# Editing a nanobody against a 6-phosphogluconate dehydrogenase domain protein

The target, a 6-phosphogluconate dehydrogenase NADP-binding domain-containing protein from Halomonas aquamarina: MKQERIGFIGLGLMGKEMARHILRCGYPLTVLAHRNRSPLEAPCQEGATEVSTPAEMAKNSDIVFICVQTSEQVSEIVSGTESLMDGINT

The starting nanobody: QVQLVESGGGSAQPGGSLRLSCAVSGSTSSILYLGWFRQAPGKQRELVARIFSKDDSTNYADSVKGRFTISRDNGWNTVYLQSNSLKPEDSAVYYCNVNTFNSEFNVLRWYWGQGTQVTVSS

Structure prediction before any mutation:
């Protein structure tokens, strides 16, 4: 049975634990590159795929979770530059 | 959950018309857009047309502008693609697509139908 592909944006304290749980459940997981590399290490060692932009994530995901601090950040991720909406256009 | 079932595909001659339909069932309250994508053999899936729930604004691929028209019913239970002046280059599997955003949990989700084949012969 093919599982849904999951993208996850926001690897703070809560986001890291959610991402690990998703991997442990066996879902294919894509995470977003960040200048702070520390939160990416464990997910990527456990099999997550790293992408550079939300648009790139959208091309490879059926569901995207967004766990960030502000609604302005959510709006930028969804409809800003190289956003989730842009990824579906191509 | 949302389920999508396409219909109306088939064969046409150049210059002909087909009307594609997509039945949308399940929970539809968070729809951002409904639309149609297509994929020809050996090519990437590409947008054909979509209609946004916010304001009924539309996007069309340049290759179909003036020939194809997207529409929907009032309840968002069906989306249509009226495909006129068909060309052999329009041959592809056509997919219905729905995008939802749940702002309570910040979850974006894309749903896809199984596809319906459109074949335009020369």
């Amino acid at each position: 049975m093919k599982q849904e592909r999951i993208g996850f944006i926001g690897l703070g304290l809560m986001g890291k634990e959610m991402a690990r749980h998703i991997l442990r459940c066996g879902y294919p997981l894509t995470v977003l590159a960040h200048r702070n590399r520390s939160p990416l290490e464990a997910p990527c060692q456990e099999g997550a795929t790293e992408v550079s932009t939300p648009a790139e994530m959208a091309k490879n995901s059926d569901i995207v979770f967004i766990c960030v601090q502000t609604s302005e950040q959510v709006s930028e991720i969804v409809s800003g530059t190289e956003s989730l909406m842009d990824g579906i256009n191509t | 959950q949302v389920q999508l079932v396409e219909s109306g595909g088939g064969s046409a001659q150049p210059g002909g018309s087909l009307r594609l339909s997509c039945a949308v069932s399940g929970s539809t309250s968070s729809i951002l857009y409904l639309g149609w994508f297509r994929q020809a053999p050996g090519k990437q899936r590409e947008l054909v047309a979509r209609i946004f729930s916010k304001d009924d604004s539309t996007n069309y691929a340049d290759s179909v502008k003036g020939r194809f028209t997207i529409s929907r019913d009032n309840g968002w239970n069906t989306v249509y693609l009226q495909s006129n002046s068909l060309k052999p280059e329009d041959s592809a599997v056509y997919y219905c697509n729905v995008n939802t955003f749940n702002s309570e949990f910040n979850v974006l989700r894309w749903y896809w139908g199984q596809g319906t084949q459109v074949t335009v012969s020369s």

The site combines a target strand, Ile63 to Ile66, with nearby helices and loops. The binder's CDR3 pairs with that strand through backbone hydrogen bonds, while its CDR1, CDR2 and framework meet target Met85, Ile88 and Asn89. Numbering is sequential along each chain, with no antibody scheme.

All structures and binding outcomes here are computed, not measured. Each mutant is compared with the baseline, the best design so far, and every edit is to the binder.

## 1. Positions 33, 101 and 107

Valine in place of Tyr33, valine in place of Phe101 and lysine in place of Val107 are together predicted to diminish binding sharply. Tyr33 lies against target Met85 and Ile88, Phe101 grazes target Val74 and Val78, and Val107 rests on target Phe65. The mutant has no reliable pose, perhaps from lost hydrophobic packing, but no single edit can be blamed.

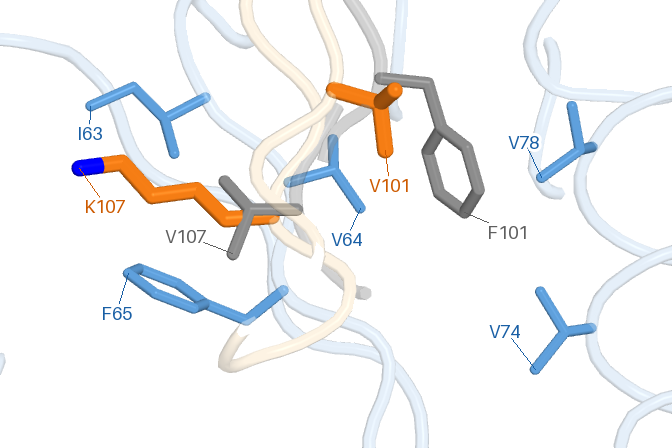
Lysine in place of Val107 and valine in place of Phe101 near target Phe65, Val74 and Val78, with old side chains gray, new ones orange and the target blue. Throughout, dashed lines are the polar contacts of just the one model drawn; only those that persist from model to model count as bonds in the text.

## 2. Position 106

Glycine in place of Asn106 is expected to hurt. The asparagine touches target Ile66 and pairs with its backbone, whereas the mutant cannot be placed with confidence. Glycine's flexibility may loosen this stretch of CDR3.

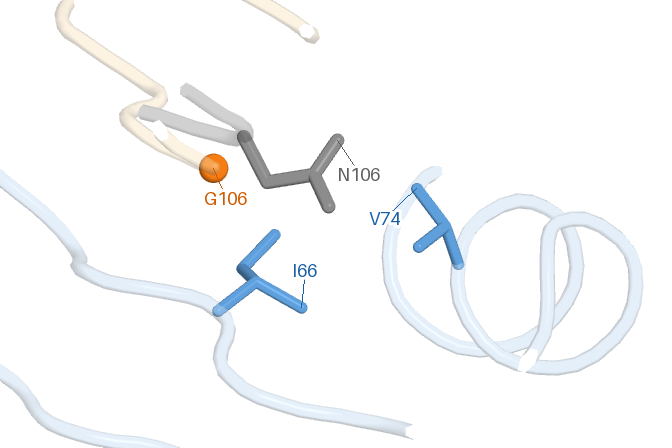
Glycine in place of Asn106, near target Ile66 and Val74.

## 3. Position 108

Aspartate in place of Leu108 is predicted to boost binding, and becomes the baseline. It keeps the backbone bond to target Val64 and contact with target Leu84, but leaves target Val78. Binder Arg50 now reaches target Met85, and binder Val107 reaches target Ile63. A charge is an odd fit among hydrophobic neighbours, so reduced bulk may be the benefit.

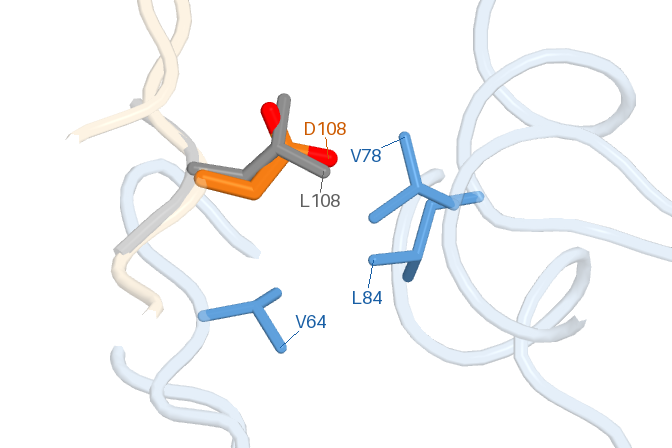
Aspartate in place of Leu108, near target Val64, Val78 and Leu84.

## 4. Position 108

Alanine in place of Asp108 is expected to help further, and is carried forward. Only the backbone bond to target Val64 remains. Binder Arg50 trades its hydrogen bond to target Asn89 for bonds to the backbone of target Met85 and Gly87, and binder Leu47 meets target Ile88. A small, neutral side chain probably lets the surfaces settle together.

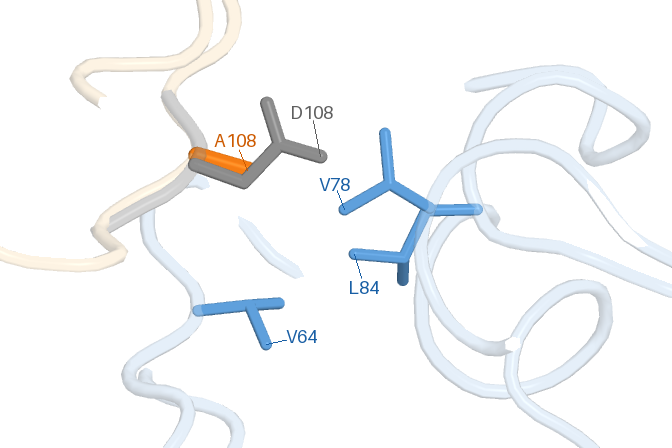
Alanine in place of Asp108, near target Val64, Val78 and Leu84.

## 5. Position 56

Glycine in place of Asp56 leaves predicted binding essentially unchanged. Neither residue makes lasting contact with the target from this CDR2 position, and the baseline stands.

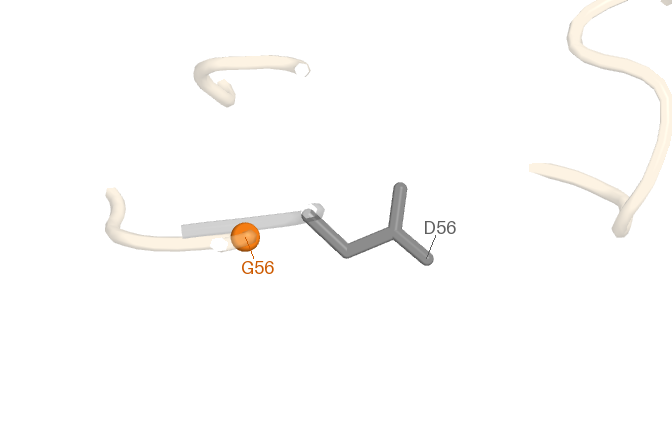
Glycine in place of Asp56, with no target residue close enough to draw.

## 6. Position 110

With lysine in place of Trp110, binding is predicted to diminish. The tryptophan covers target Ala58, Ser61, Asp62, Val64 and Asn89. Lysine keeps the backbone pairing with target Asp62 and adds hydrogen bonds, but loses most of that packing and brings its charge near target Arg5. Repulsion and the missing ring plausibly outweigh the new bonds.

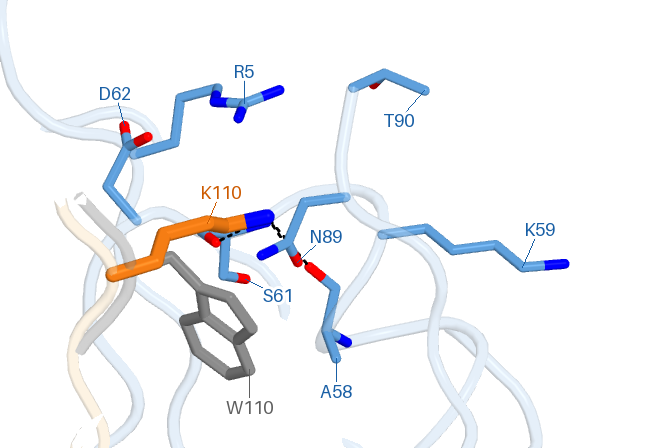
Lysine in place of Trp110, near target Arg5, Ala58, Ser61, Asp62 and Asn89.

## 7. Position 109

Threonine in place of Arg109 is expected to hurt. Arginine forms a salt bridge with target Glu4 and leans on target Ile63, while threonine only brushes target Asp62 and Ile63. Both length and positive charge seem useful here.

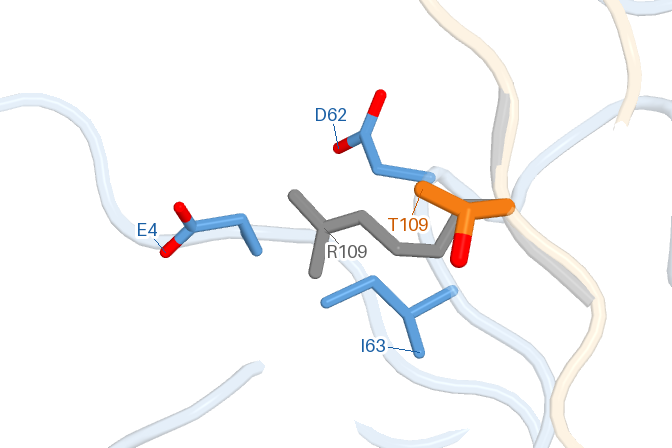
Threonine in place of Arg109, near target Glu4, Asp62 and Ile63.

## 8. Positions 52, 99 and 106

Tyrosine in place of Phe52, leucine in place of Asn99 and leucine in place of Asn106 are jointly predicted to boost binding. All three enter the baseline. Tyr52 keeps the ring contact with target Met85 and adds a hydrogen bond to its backbone. Leu99 packs against that methionine, which asparagine hardly reached. Leu106 retains asparagine's contacts with target Ile66 and Val74. The gain cannot be assigned to one edit.

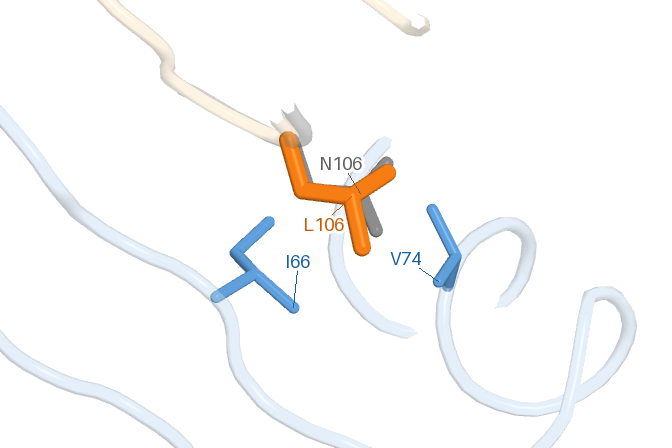
Leucine in place of Asn106, near target Ile66 and Val74.

## 9. Position 106

Aspartate in place of Leu106 is expected to make little difference, so leucine stays. Aspartate still pairs with the backbone of target Ile66 and touches target Ile66 and Val74, though binder Phe101 loses contact with the isoleucine. Backbone pairing seems to matter more here than side-chain polarity.

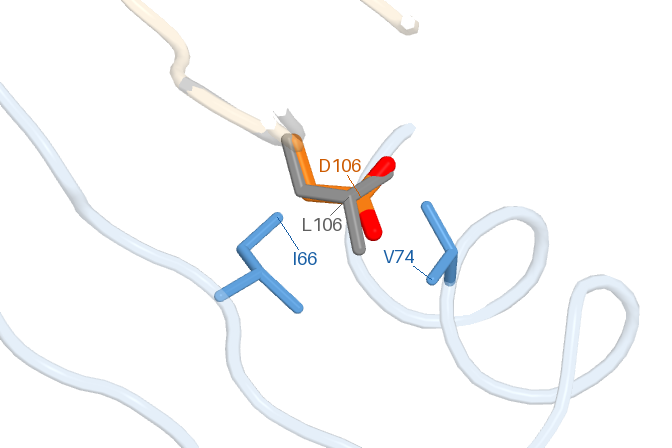
Aspartate in place of Leu106, near target Ile66 and Val74.

## 10. Position 52

Leucine in place of Tyr52 is predicted to diminish binding greatly. It still touches target Met85 but has no hydroxyl to bond with its backbone. The pose shifts, and binder Arg50 loses its bonds to the backbone of target Asp86 and Gly87. Tyrosine may therefore help position the arginine.

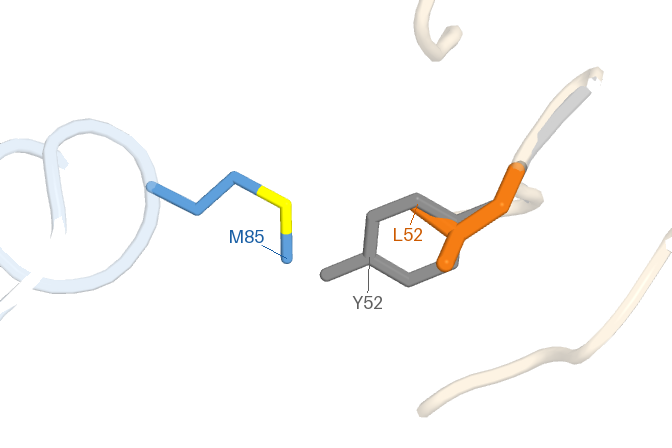
Leucine in place of Tyr52 near target Met85, with the old binder laid onto the new pose.

## 11. Positions 50, 106 and 107

Asparagine in place of Arg50, lysine in place of Leu106 and lysine in place of Val107 are expected to hurt as a set. Asn50 loses arginine's bonds to the backbone of target Met85, Asp86 and Gly87. Lys106 keeps its backbone pairing but no longer packs on target Ile66 or Val74, while Lys107 still lies on target Ile63 and Phe65. The binder shifts, pulling its Tyr52 off target Met85. Each edit's share is unknown.

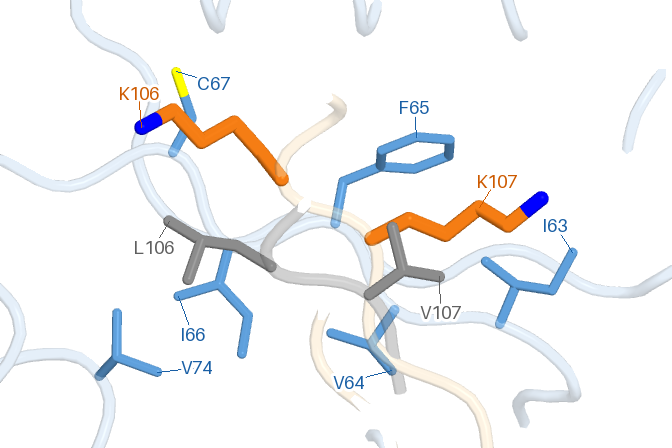
Lysines in place of Leu106 and Val107, near target Ile63, Phe65, Ile66 and Val74.

## 12. Position 108

Leucine in place of Ala108 is expected to hurt badly. Alanine pairs with the backbone of target Val64, but the mutant yields no dependable pose. The starting design accommodated leucine, so the interface may since have settled in a way that leaves it less room.

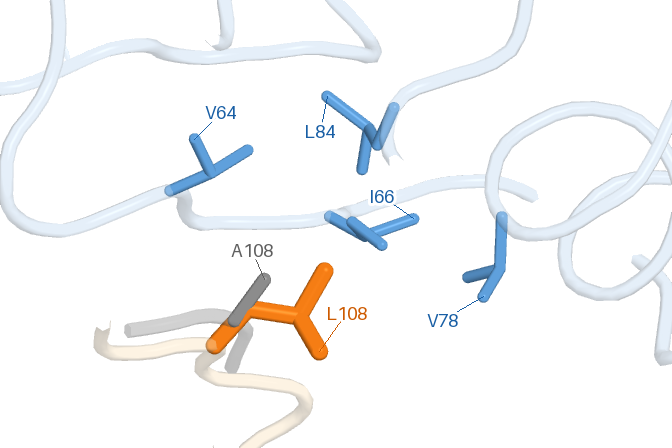
Leucine in place of Ala108, near target Val64, Ile66, Val78 and Leu84.

## 13. Position 52

Threonine in place of Tyr52 is predicted to diminish binding. It scarcely reaches target Met85, and binder Arg50 again loses its bonds to target Asp86 and Gly87. A hydroxyl on so short a side chain apparently cannot stand in for tyrosine's.

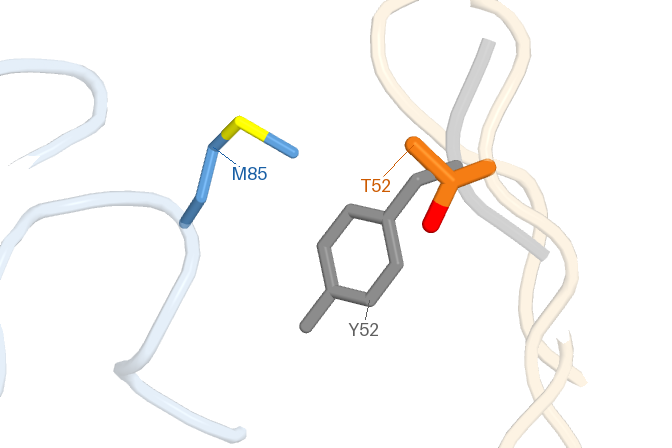
Threonine in place of Tyr52, near target Met85.

## 14. Position 50

Serine in place of Arg50 is expected to hurt severely. Arginine's long, positively charged side chain suits the backbone carbonyls of target Met85 to Gly87, whereas serine only skims the methionine. The pose shifts as in mutant 11: binder Leu32 and Tyr52 leave target Met85, and CDR1 meets target Val78 and Ser79. Losing the arginine is thus enough to move the binder.

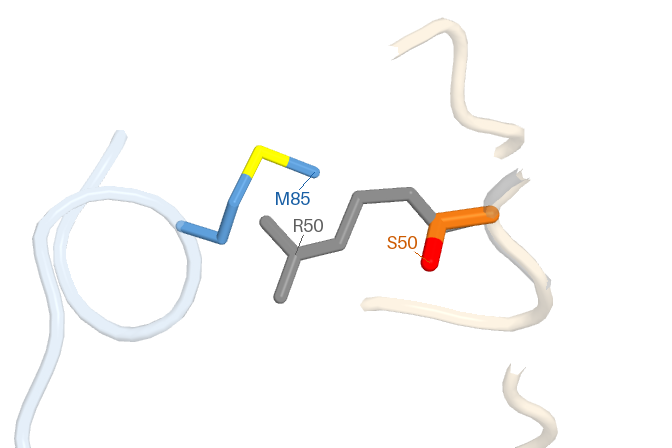
Serine in place of Arg50 near target Met85, with the old binder laid onto the new pose.

## 15. Positions 50, 107 and 108

Lysine in place of Arg50, isoleucine in place of Val107 and phenylalanine in place of Ala108 are predicted to diminish binding steeply. Lys50 bonds to target Asn89 instead of the backbone around target Met85. Ile107 keeps target Phe65 but loses target Ile63. Phe108 adds packing on target Ile66, Val78 and Leu84, yet binder Tyr52 loses its hydrogen bond. The ring may wedge the surfaces apart, though its effect is not isolated.

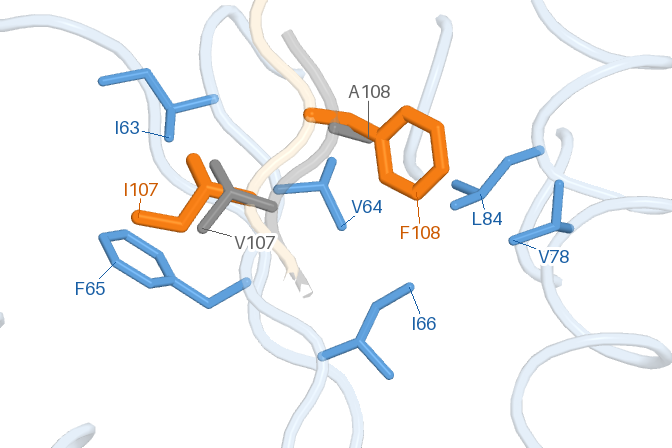
Phenylalanine in place of Ala108 and isoleucine in place of Val107, near target Ile63, Phe65, Ile66, Val78 and Leu84.

## 16. Position 108

Tryptophan in place of Ala108 is expected to hurt greatly. No convincing pose emerges, probably because the bulky ring cannot fit while the backbone pairs with target Val64.

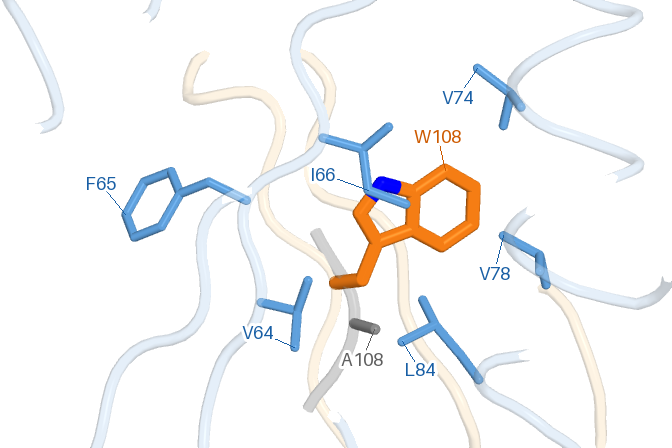
Tryptophan in place of Ala108, near target Val64, Ile66, Val78 and Leu84.

## 17. Position 52

For glycine in place of Tyr52, the prediction is diminished binding. Steady contact with target Met85 disappears, as does binder Arg50's bond to target Asp86. The contacts do not fully explain why glycine costs less than leucine.

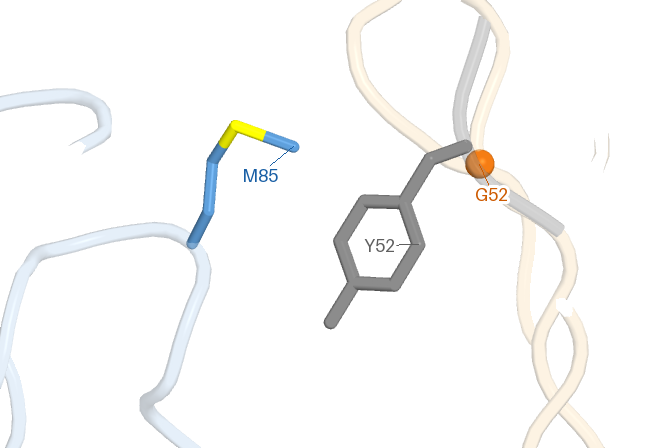
Glycine in place of Tyr52, near target Met85.

## What this target wants

The best design is mutant 8, which differs from the start by Tyr52, Leu99, Leu106 and Ala108. It is predicted to bind far better, with a confidently modelled interface.

Its sequence: QVQLVESGGGSAQPGGSLRLSCAVSGSTSSILYLGWFRQAPGKQRELVARIYSKDDSTNYADSVKGRFTISRDNGWNTVYLQSNSLKPEDSAVYYCNVLTFNSEFLVARWYWGQGTQVTVSS

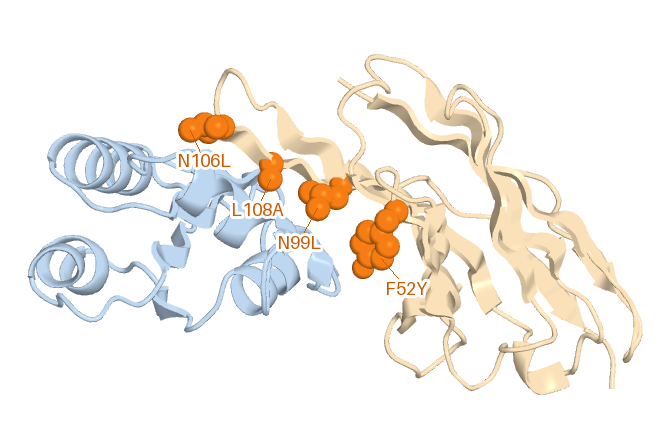
The final complex, with the target pale blue, the binder pale orange and side chains that differ from the start as orange spheres.

The predictions favor a CDR3 whose positions 106, 108 and 110 pair with the backbone of target Ile66, Val64 and Asp62. Position 108 does best small and neutral, despite its hydrophobic surroundings. Position 106 accepts leucine or aspartate. Binder Arg109 supplies a salt bridge to target Glu4, and binder Trp110 supplies broad packing.

Around target Met85, the predictions favor binder Arg50 and Tyr52, which hydrogen-bond to the target backbone. Binder Leu32, Tyr33 and Leu99 also pack on the methionine, though none is tested alone.

They disfavor bulk at binder position 108, glycine at 106, lysine at 110, and shorter replacements for Arg50, Tyr52 or Arg109.